Student: A phenylalanine near the start of the target's chain sits among the nanobody's framework and CDR3 side chains. The target is a bacterial DUF2442 domain-containing protein: MFTEVVKAEYAGGYRVRLWFNDHVEKTVDLENSLRGKVFEPLKNPELFKRFSVKFNTIEWENGADFAPEYLYALPVAD

The starting nanobody is: QVQLQESGGGLVQAGGSLRLSCAASGNISSFHSRGWYRQAPGKEREFVAAIHFDGGANYADSVKGRFTISRDNAKNTVYLQMNSLKPEDTAVYYCASDSHRYWGQGTQVTVSS

Folding the sequences together gives this model.
């Protein structure tokens, strides 16, 4: 079974609430995850908020996305 | 367009080792992570290991302590070092990108008892 994000909601700052296909729900903080060429623009909060669930994970219009396994392994954020 | 190419599979005796390679080409600047998956005959494809932009890695419980994932960013290549191989590790091993959008063609690993 593959890890899949089924739903995602913006949770303030650089935090996103994630729902996974195994029914785990958690909020993660992506501030320190926005590294690399395609992720640098997402440090702008207005762009960071504009994600959607595609290919079983979160993706932004510029093509940035995260591996579901990476998101699943992140510590829970408050 | 992205292409992923696996290599390094083969036949090995139980207890032996193999190192798989996954070379990436094309527009790969957006990759955050890459992973290895495997599929044994008659079974579903399963997660093996992934390595992320920060060097962190995740492993399936069945391979922890035996397999190590690593990368060489200069060569756009990810490696899977497989030690202490068991017959149940026999499978086709696939390399995949971040969102599981891009897959390689697979490389056969056969572990004889």
């Amino acid at each position: 079974m593959f890890t899949e994000v089924v739903k995602a909601e913006y949770a303030g700052g650089y935090r996103v609430r994630l729902w996974f296909n195994d029914h785990v729900e958690k909020t993660v903080d992506l501030e320190n995850s926005l590294r690399g060429k395609v992720f640098e623009p997402l440090k702008n909060p207005e762009l960071f908020k504009r994600f959607s669930v595609k290919f079983n994970t979160i993706e932004w219009e510029n093509g940035a996305d995260f591996a579901p396994e990476y998101l699943y392994a992140l510590p829970v954020a408050d | 367009q992205v292409q992923l190419q696996e290599s390094g599979g083969g036949l090995v005796q139980a207890g032996g080792s193999l190192r798989l390679s996954c070379a990436a080409s094309g527009n790969i600047s957006s990759f955050h992570s890459r992973g290895w998956y495997r599929q044994a005959p008659g079974k579903e494809r399963e997660f093996v290991a992934a390595i992320h932009f920060d060097g962190g890695a995740n492993y399936a419980d069945s391979v922890k302590g035996r397999f190590t994932i690593s990368r060489d960013n200069a060569k756009n290549t990810v490696y899977l070092q497989m030690n202490s191989l068991k017959p149940e590790d026999t499978a086709v091993y696939y390399c995949a990108s971040d969102s599981h959008r891009y897959w390689g063609q697979g490389t056969q690993v056969t572990v004889s008892s």

Tutor: That is the target's Phe2, numbering each chain sequentially rather than by an antibody scheme. All structures and outcomes here are computed, not measured. Each design mutates the parent, the best nanobody so far.

Student: Take phenylalanine 53 to leucine in CDR2, with arginine 101 to leucine in CDR3. Phe53 lies against the target's Ser33, Arg35 and Tyr70, and Arg101 against its Phe55. Would this design outcompete the parent?

Tutor: No, it is predicted to lose, and has no reliable pose. Leucine may cover less surface, but neither mutation can be blamed alone.

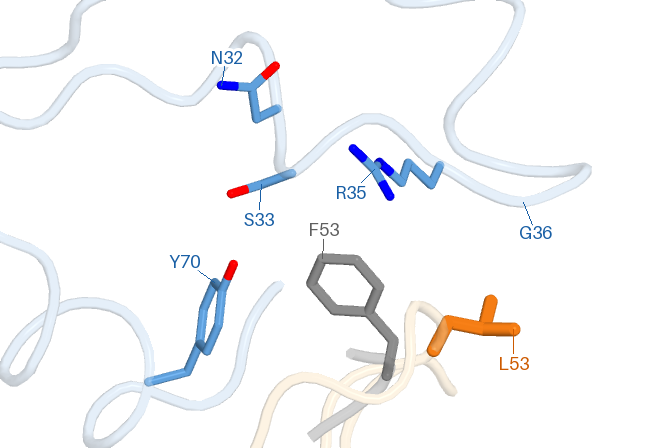
Phenylalanine 53 to leucine, with the old side chain gray, the new one orange, and target residues including Ser33, Arg35 and Tyr70 blue. The close-ups each come from a single predicted structure, whose polar contacts are dashed; the text goes by what most predictions agree on, which may be fewer bonds.

Student: CDR2's His52 rests on the target's Tyr70. Is histidine 52 to tryptophan predicted to bind better?

Tutor: No, worse. Its placement is uncertain; perhaps the double ring is too bulky here.

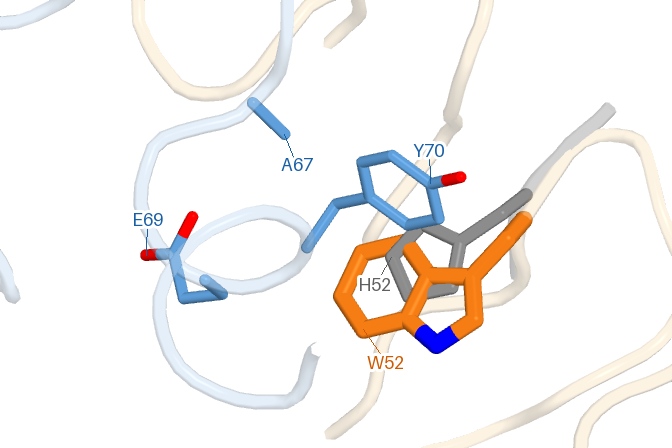
Histidine 52 to tryptophan, near the target's Ala67, Glu69 and Tyr70.

Student: CDR2's Asp54 grazes the target's Arg35. Is aspartate 54 to serine likely to strengthen binding?

Tutor: No, it is predicted to be neutral. Serine brushes the target's Val38 instead, apparently trading one marginal contact for another.

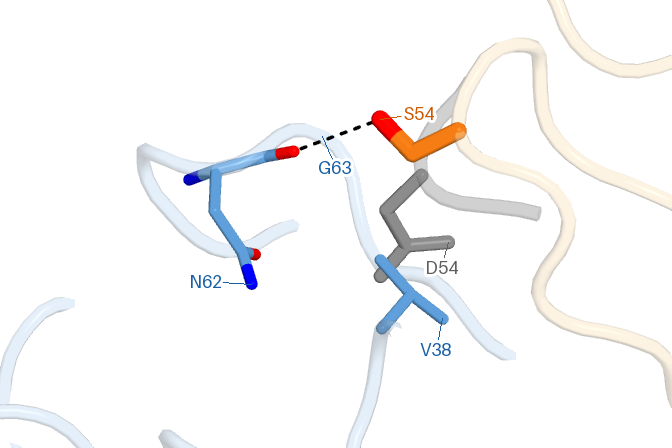
Aspartate 54 to serine, with the old binder overlaid on the new pose, near the target's Val38, Asn62 and Gly63.

Student: Should I expect a boost from histidine 52 to glutamine, again beside the target's Tyr70?

Tutor: Yes, a boost is predicted, and this becomes the parent. Glutamine keeps the Tyr70 contact. Its slim, flexible amide may fit where rings sit less comfortably.

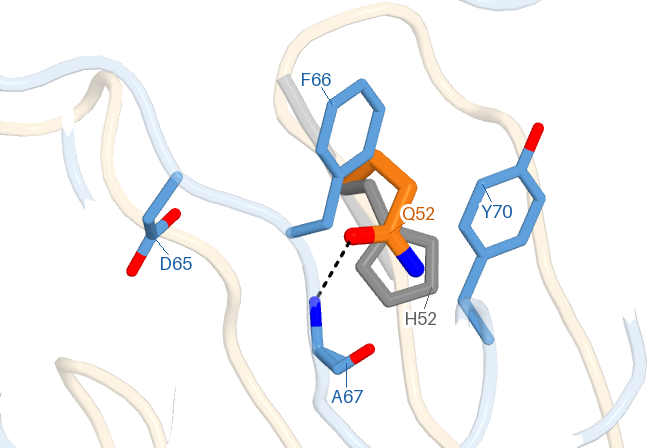
Histidine 52 to glutamine, with the old binder overlaid on the new pose, near the target's Phe66, Ala67 and Tyr70.

Student: CDR1's Ser33 hydrogen-bonds to the target's Asp65 through both backbone and side chain, and touches its Ala67. Would serine 33 to arginine be a gain or a loss?

Tutor: A predicted loss, with no dependable pose. Opposite charges look attractive, but arginine probably cannot fit so close to the target.

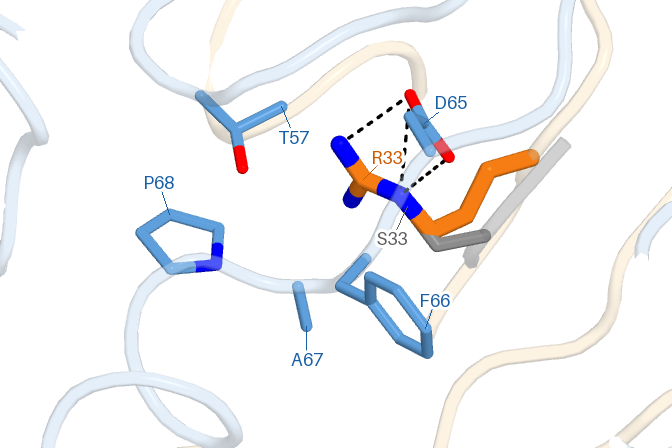
Serine 33 to arginine, near the target's Asp65, Phe66 and Ala67.

Student: CDR3's Asp98 only skims the target's Phe55 and Asp65. Would aspartate 98 to glutamate beat the parent?

Tutor: Plausibly not; they look evenly matched in the prediction. The longer side chain settles against Phe55, seemingly to little effect.

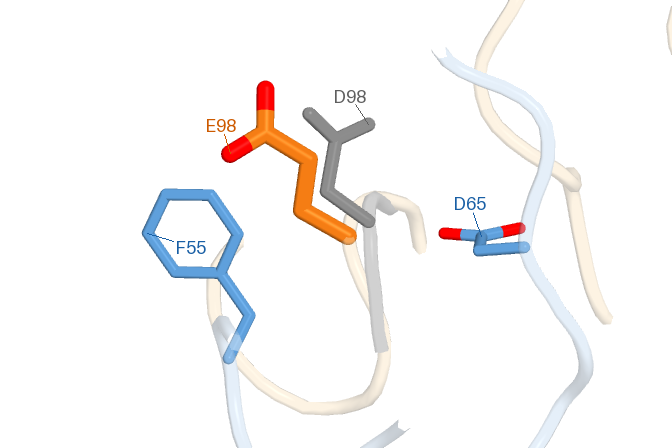
Aspartate 98 to glutamate, near the target's Phe55 and Asp65.

Student: Consider phenylalanine 31 to glutamate in CDR1, with serine 99 to alanine in CDR3. Phe31 touches the target's Val38; Ser99 hydrogen-bonds to its Phe55 backbone and touches Pro68. Is this a better predicted binder?

Tutor: No, comparable. Glu31 meets the target's Lys37 and Val38, Ala99 gives up the hydrogen bond but touches its Thr57 and Pro68, and the binder's His100 rests against its Asn56. Both mutations may be harmless, or their effects may cancel.

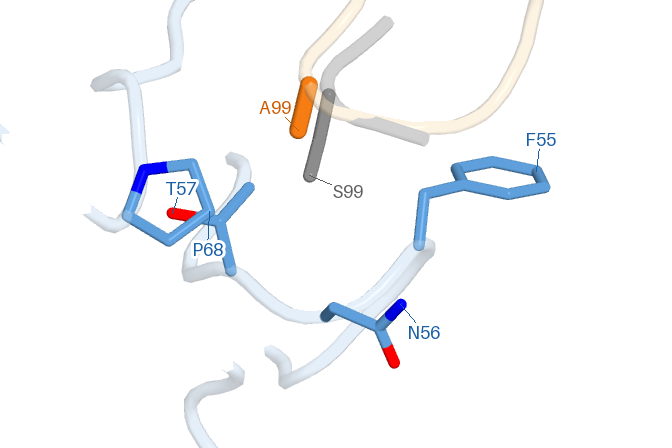
Serine 99 to alanine, near the target's Phe55, Thr57 and Pro68.

Student: CDR3's His100 sits on the target's Phe2 and hydrogen-bonds to its Asn56 and Glu69. Is histidine 100 to arginine likely to help?

Tutor: No, it comes out neutral in the prediction. Arginine keeps Phe2, forms a salt bridge with Glu69 and bonds to the target's Thr3 backbone. The Asn56 bond goes, as does one from the binder's Glu44 to the target's Met1 backbone, so the exchange may be even.

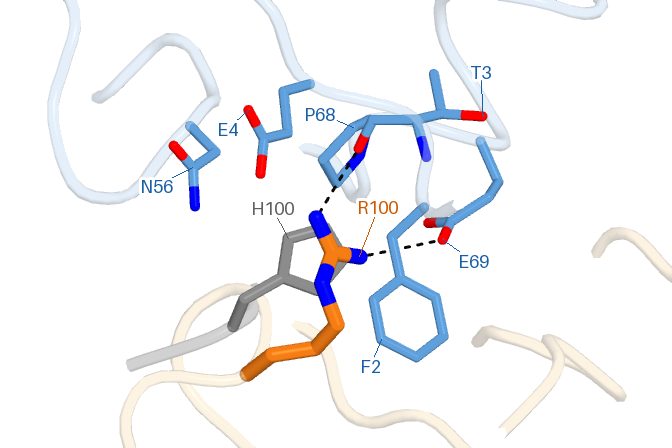
Histidine 100 to arginine, near the target's Phe2, Thr3, Asn56 and Glu69.

Student: What about serine 33 to lysine with asparagine 58 to histidine? Ser33 holds the target's Asp65 and Ala67, while CDR2's Asn58 touches its Tyr70. Should I expect a boost?

Tutor: No, expect a steep decline, with no trustworthy pose. The earlier arginine makes lysine a suspect, though histidine could contribute.

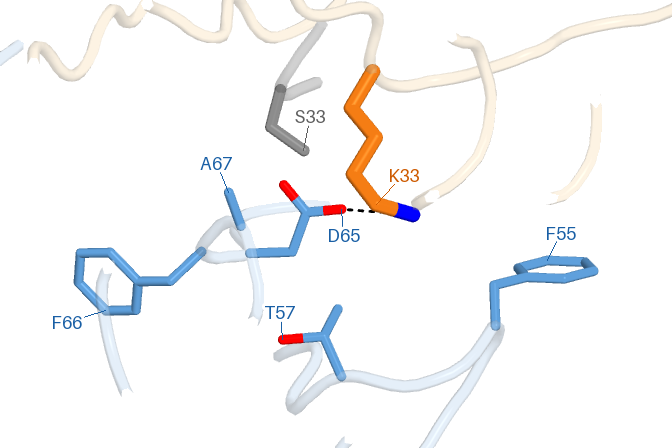
Serine 33 to lysine, near the target's Asp65, Phe66 and Ala67.

Student: Suppose serine 33 to lysine, at that same Asp65 contact, comes with arginine 101 to glutamate, beside the target's Phe55. Gain or loss?

Tutor: A large predicted loss, again without a credible pose. Glutamate's share is unknown, but every long, positive replacement for Ser33 accompanies a decline, which suggests crowding.

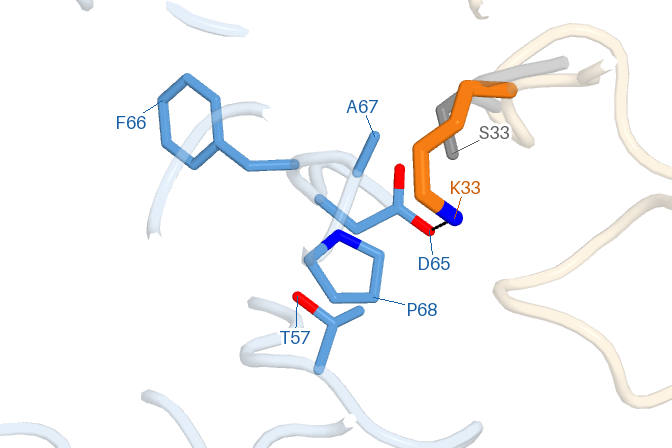
Serine 33 to lysine, near the target's Thr57, Asp65 and Ala67.

Student: Would arginine 101 to phenylalanine alone, at the target's Phe55, outcompete the parent?

Tutor: Plausibly not; they are modelled as level. The ring keeps that contact. The binder's Gln52 gains the target's Phe39, Asp98 gains Phe55, and His100 bonds to the Thr3 backbone, while the binder's Ser33 and Glu44 lose hydrogen bonds to Asp65 and Met1. Position 101 apparently needs no positive charge.

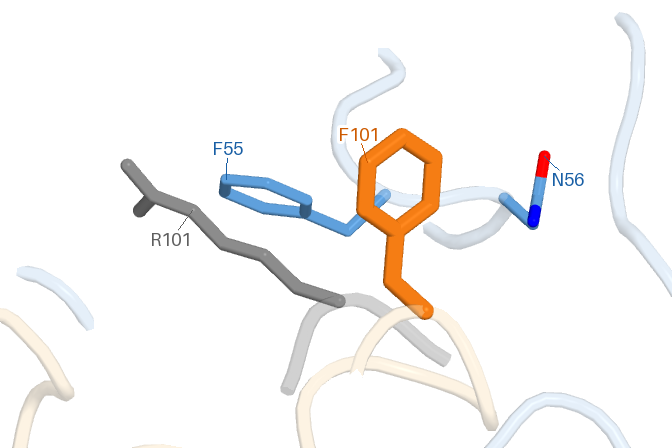
Arginine 101 to phenylalanine, near the target's Phe55 and Asn56.

Student: CDR2's Ala50 makes faint contact with the target's Ala67. Is alanine 50 to lysine predicted to bind better?

Tutor: No, worse, and its pose is unresolved. A light contact need not mean spare room; lysine may be too long, or its charge hard to bury.

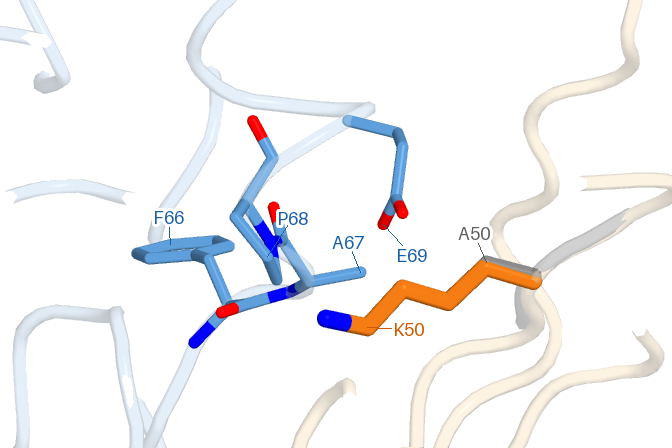
Alanine 50 to lysine, overlaid on the earlier design's pose, near the target's Ala67, Pro68 and Glu69.

Student: In the current parent, Asp54 lies against the target's Arg35 and forms a salt bridge with it. Is aspartate 54 to glycine likely to strengthen binding?

Tutor: Yes, the predicted improvement is large, and this becomes the parent. Glycine just brushes the target's Arg35, Gly36 and Phe39, while the binder's Asp98 gains Phe55. Those contacts hardly explain it. Since serine was neutral in the earlier parent, removing the charge is probably insufficient; glycine may let the loop bend or approach more closely.

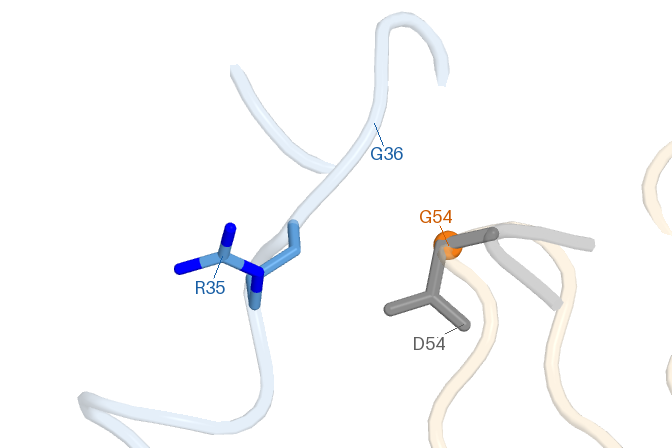
Aspartate 54 to glycine, near the target's Arg35 and Gly36.

Student: Phe53 now lies along the target's Gly36, Lys37 and Val38, while Asn58 bonds to its Glu69 backbone and touches Tyr70. Should I expect a boost from phenylalanine 53 to tyrosine with asparagine 58 to valine?

Tutor: Yes, a boost is predicted, and both mutations enter the parent. Tyrosine keeps the same neighbors, and valine replaces the hydrogen bond with packing against Glu69 and Tyr70. Nonpolar contact there might help, as might tyrosine's hydroxyl, but the credit cannot be divided.

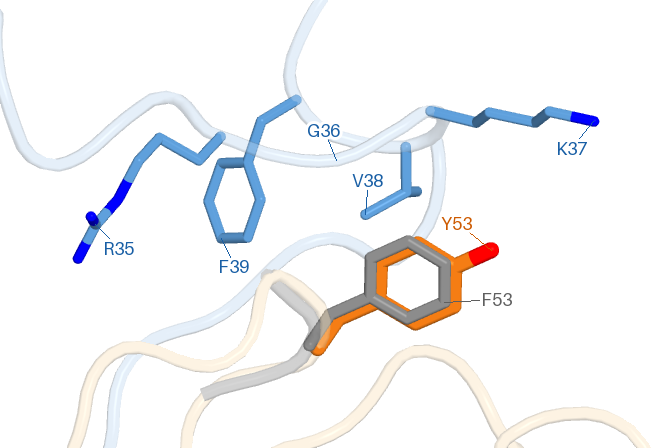
Phenylalanine 53 to tyrosine, near the target's Gly36, Lys37 and Val38.

Student: Would phenylalanine 31 to tyrosine, on the target's Val38, be a gain or a loss?

Tutor: Neither, by the prediction. The ring stays on Val38, and the hydroxyl seems to add nothing.

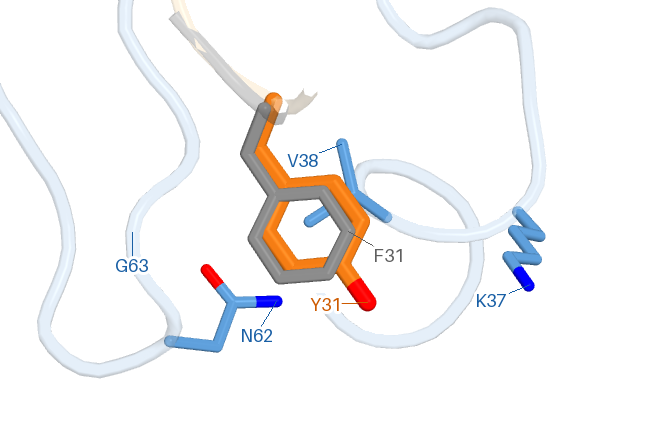
Phenylalanine 31 to tyrosine, near the target's Lys37 and Val38.

Student: Take tyrosine 53 to histidine with glycine 54 to phenylalanine. Tyr53 covers the target's Gly36, Lys37 and Val38; Gly54 skims its Arg35, Gly36 and Phe39. Would this beat the parent?

Tutor: No, it is expected to lose. His53 keeps only Val38, although Phe54 reaches the target's Ser33, Arg35, Phe39 and Tyr70. The binder's His100 gains a bond to Asn56, and Asp98 leaves Phe55. The smaller ring at 53 or a stiffer loop could outweigh the added packing.

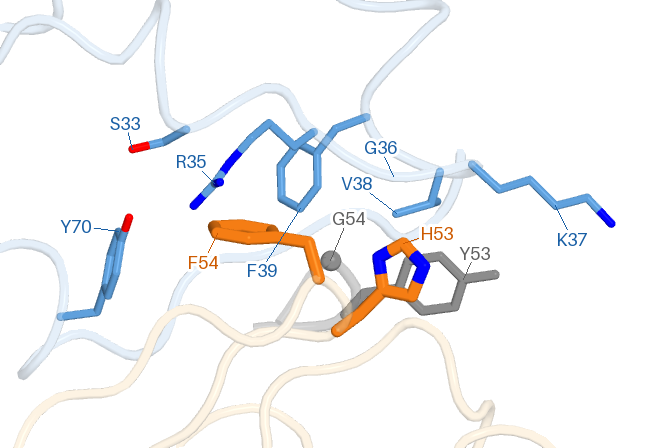
Tyrosine 53 to histidine and glycine 54 to phenylalanine, near the target's Arg35, Val38, Phe39 and Tyr70.

Student: Consider glycine 54 to valine with serine 99 to tyrosine. Gly54 lies near the target's Arg35, Gly36 and Phe39; Ser99 bonds to its Phe55 backbone and touches Pro68. Is this a better predicted binder?

Tutor: No, far worse, with no convincing pose. Branched valine could restrict CDR2, tyrosine could crowd Pro68, or both.

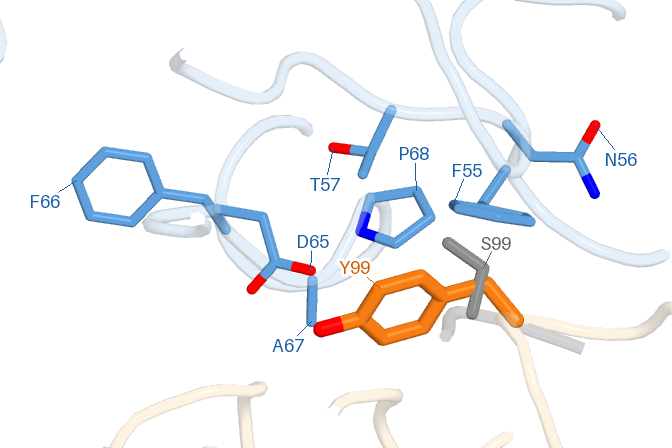
Serine 99 to tyrosine, near the target's Phe55, Asn56 and Pro68.

Student: Which design comes out best overall?

Tutor: The one carrying histidine 52 to glutamine, phenylalanine 53 to tyrosine, aspartate 54 to glycine and asparagine 58 to valine, all in CDR2. It is predicted to bind far better than the start, with a confidently modelled interface: QVQLQESGGGLVQAGGSLRLSCAASGNISSFHSRGWYRQAPGKEREFVAAIQYGGGAVYADSVKGRFTISRDNAKNTVYLQMNSLKPEDTAVYYCASDSHRYWGQGTQVTVSS

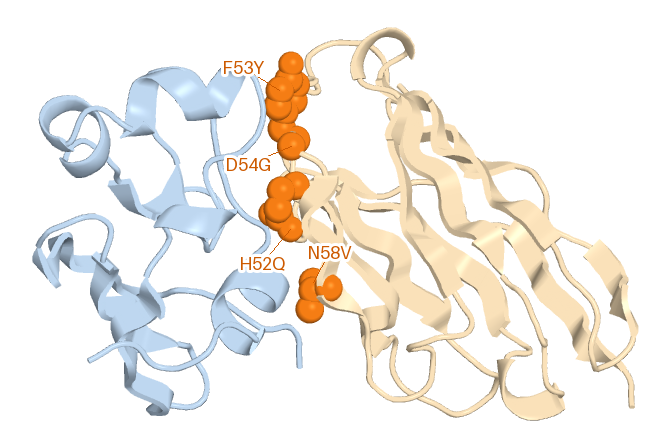
The final complex, with the target pale blue, the binder pale orange and side chains that differ from the start as orange spheres.

Student: So what does this target want from a binder?

Tutor: The predictions favor surrounding its Phe2 with the binder's Tyr37, Arg45, His100 and Trp103, with Tyr37 and His100 also hydrogen-bonding to its Glu69. Of these, only His100 is varied, and arginine does about as well.

Along the target's stretch from Asp65 to Tyr70, they favor compact or slender binder side chains: Ser33 bonding to Asp65 and the Ala67 backbone, a small residue at 50, and Gln52 touching Phe66 and Tyr70 while bonding to that same backbone. They favor glycine at binder position 54 and, as a pair, Tyr53 over the target's Gly36 to Val38 with Val58 against its Glu69 and Tyr70.

Binder positions 31, 98 and 101 tolerate some change, while 99 probably needs to stay small. The predictions disfavor long, positive side chains at 33 or 50, tryptophan at 52 and, less certainly, bulk at 54. Here, fit appears to matter more than pairing opposite charges.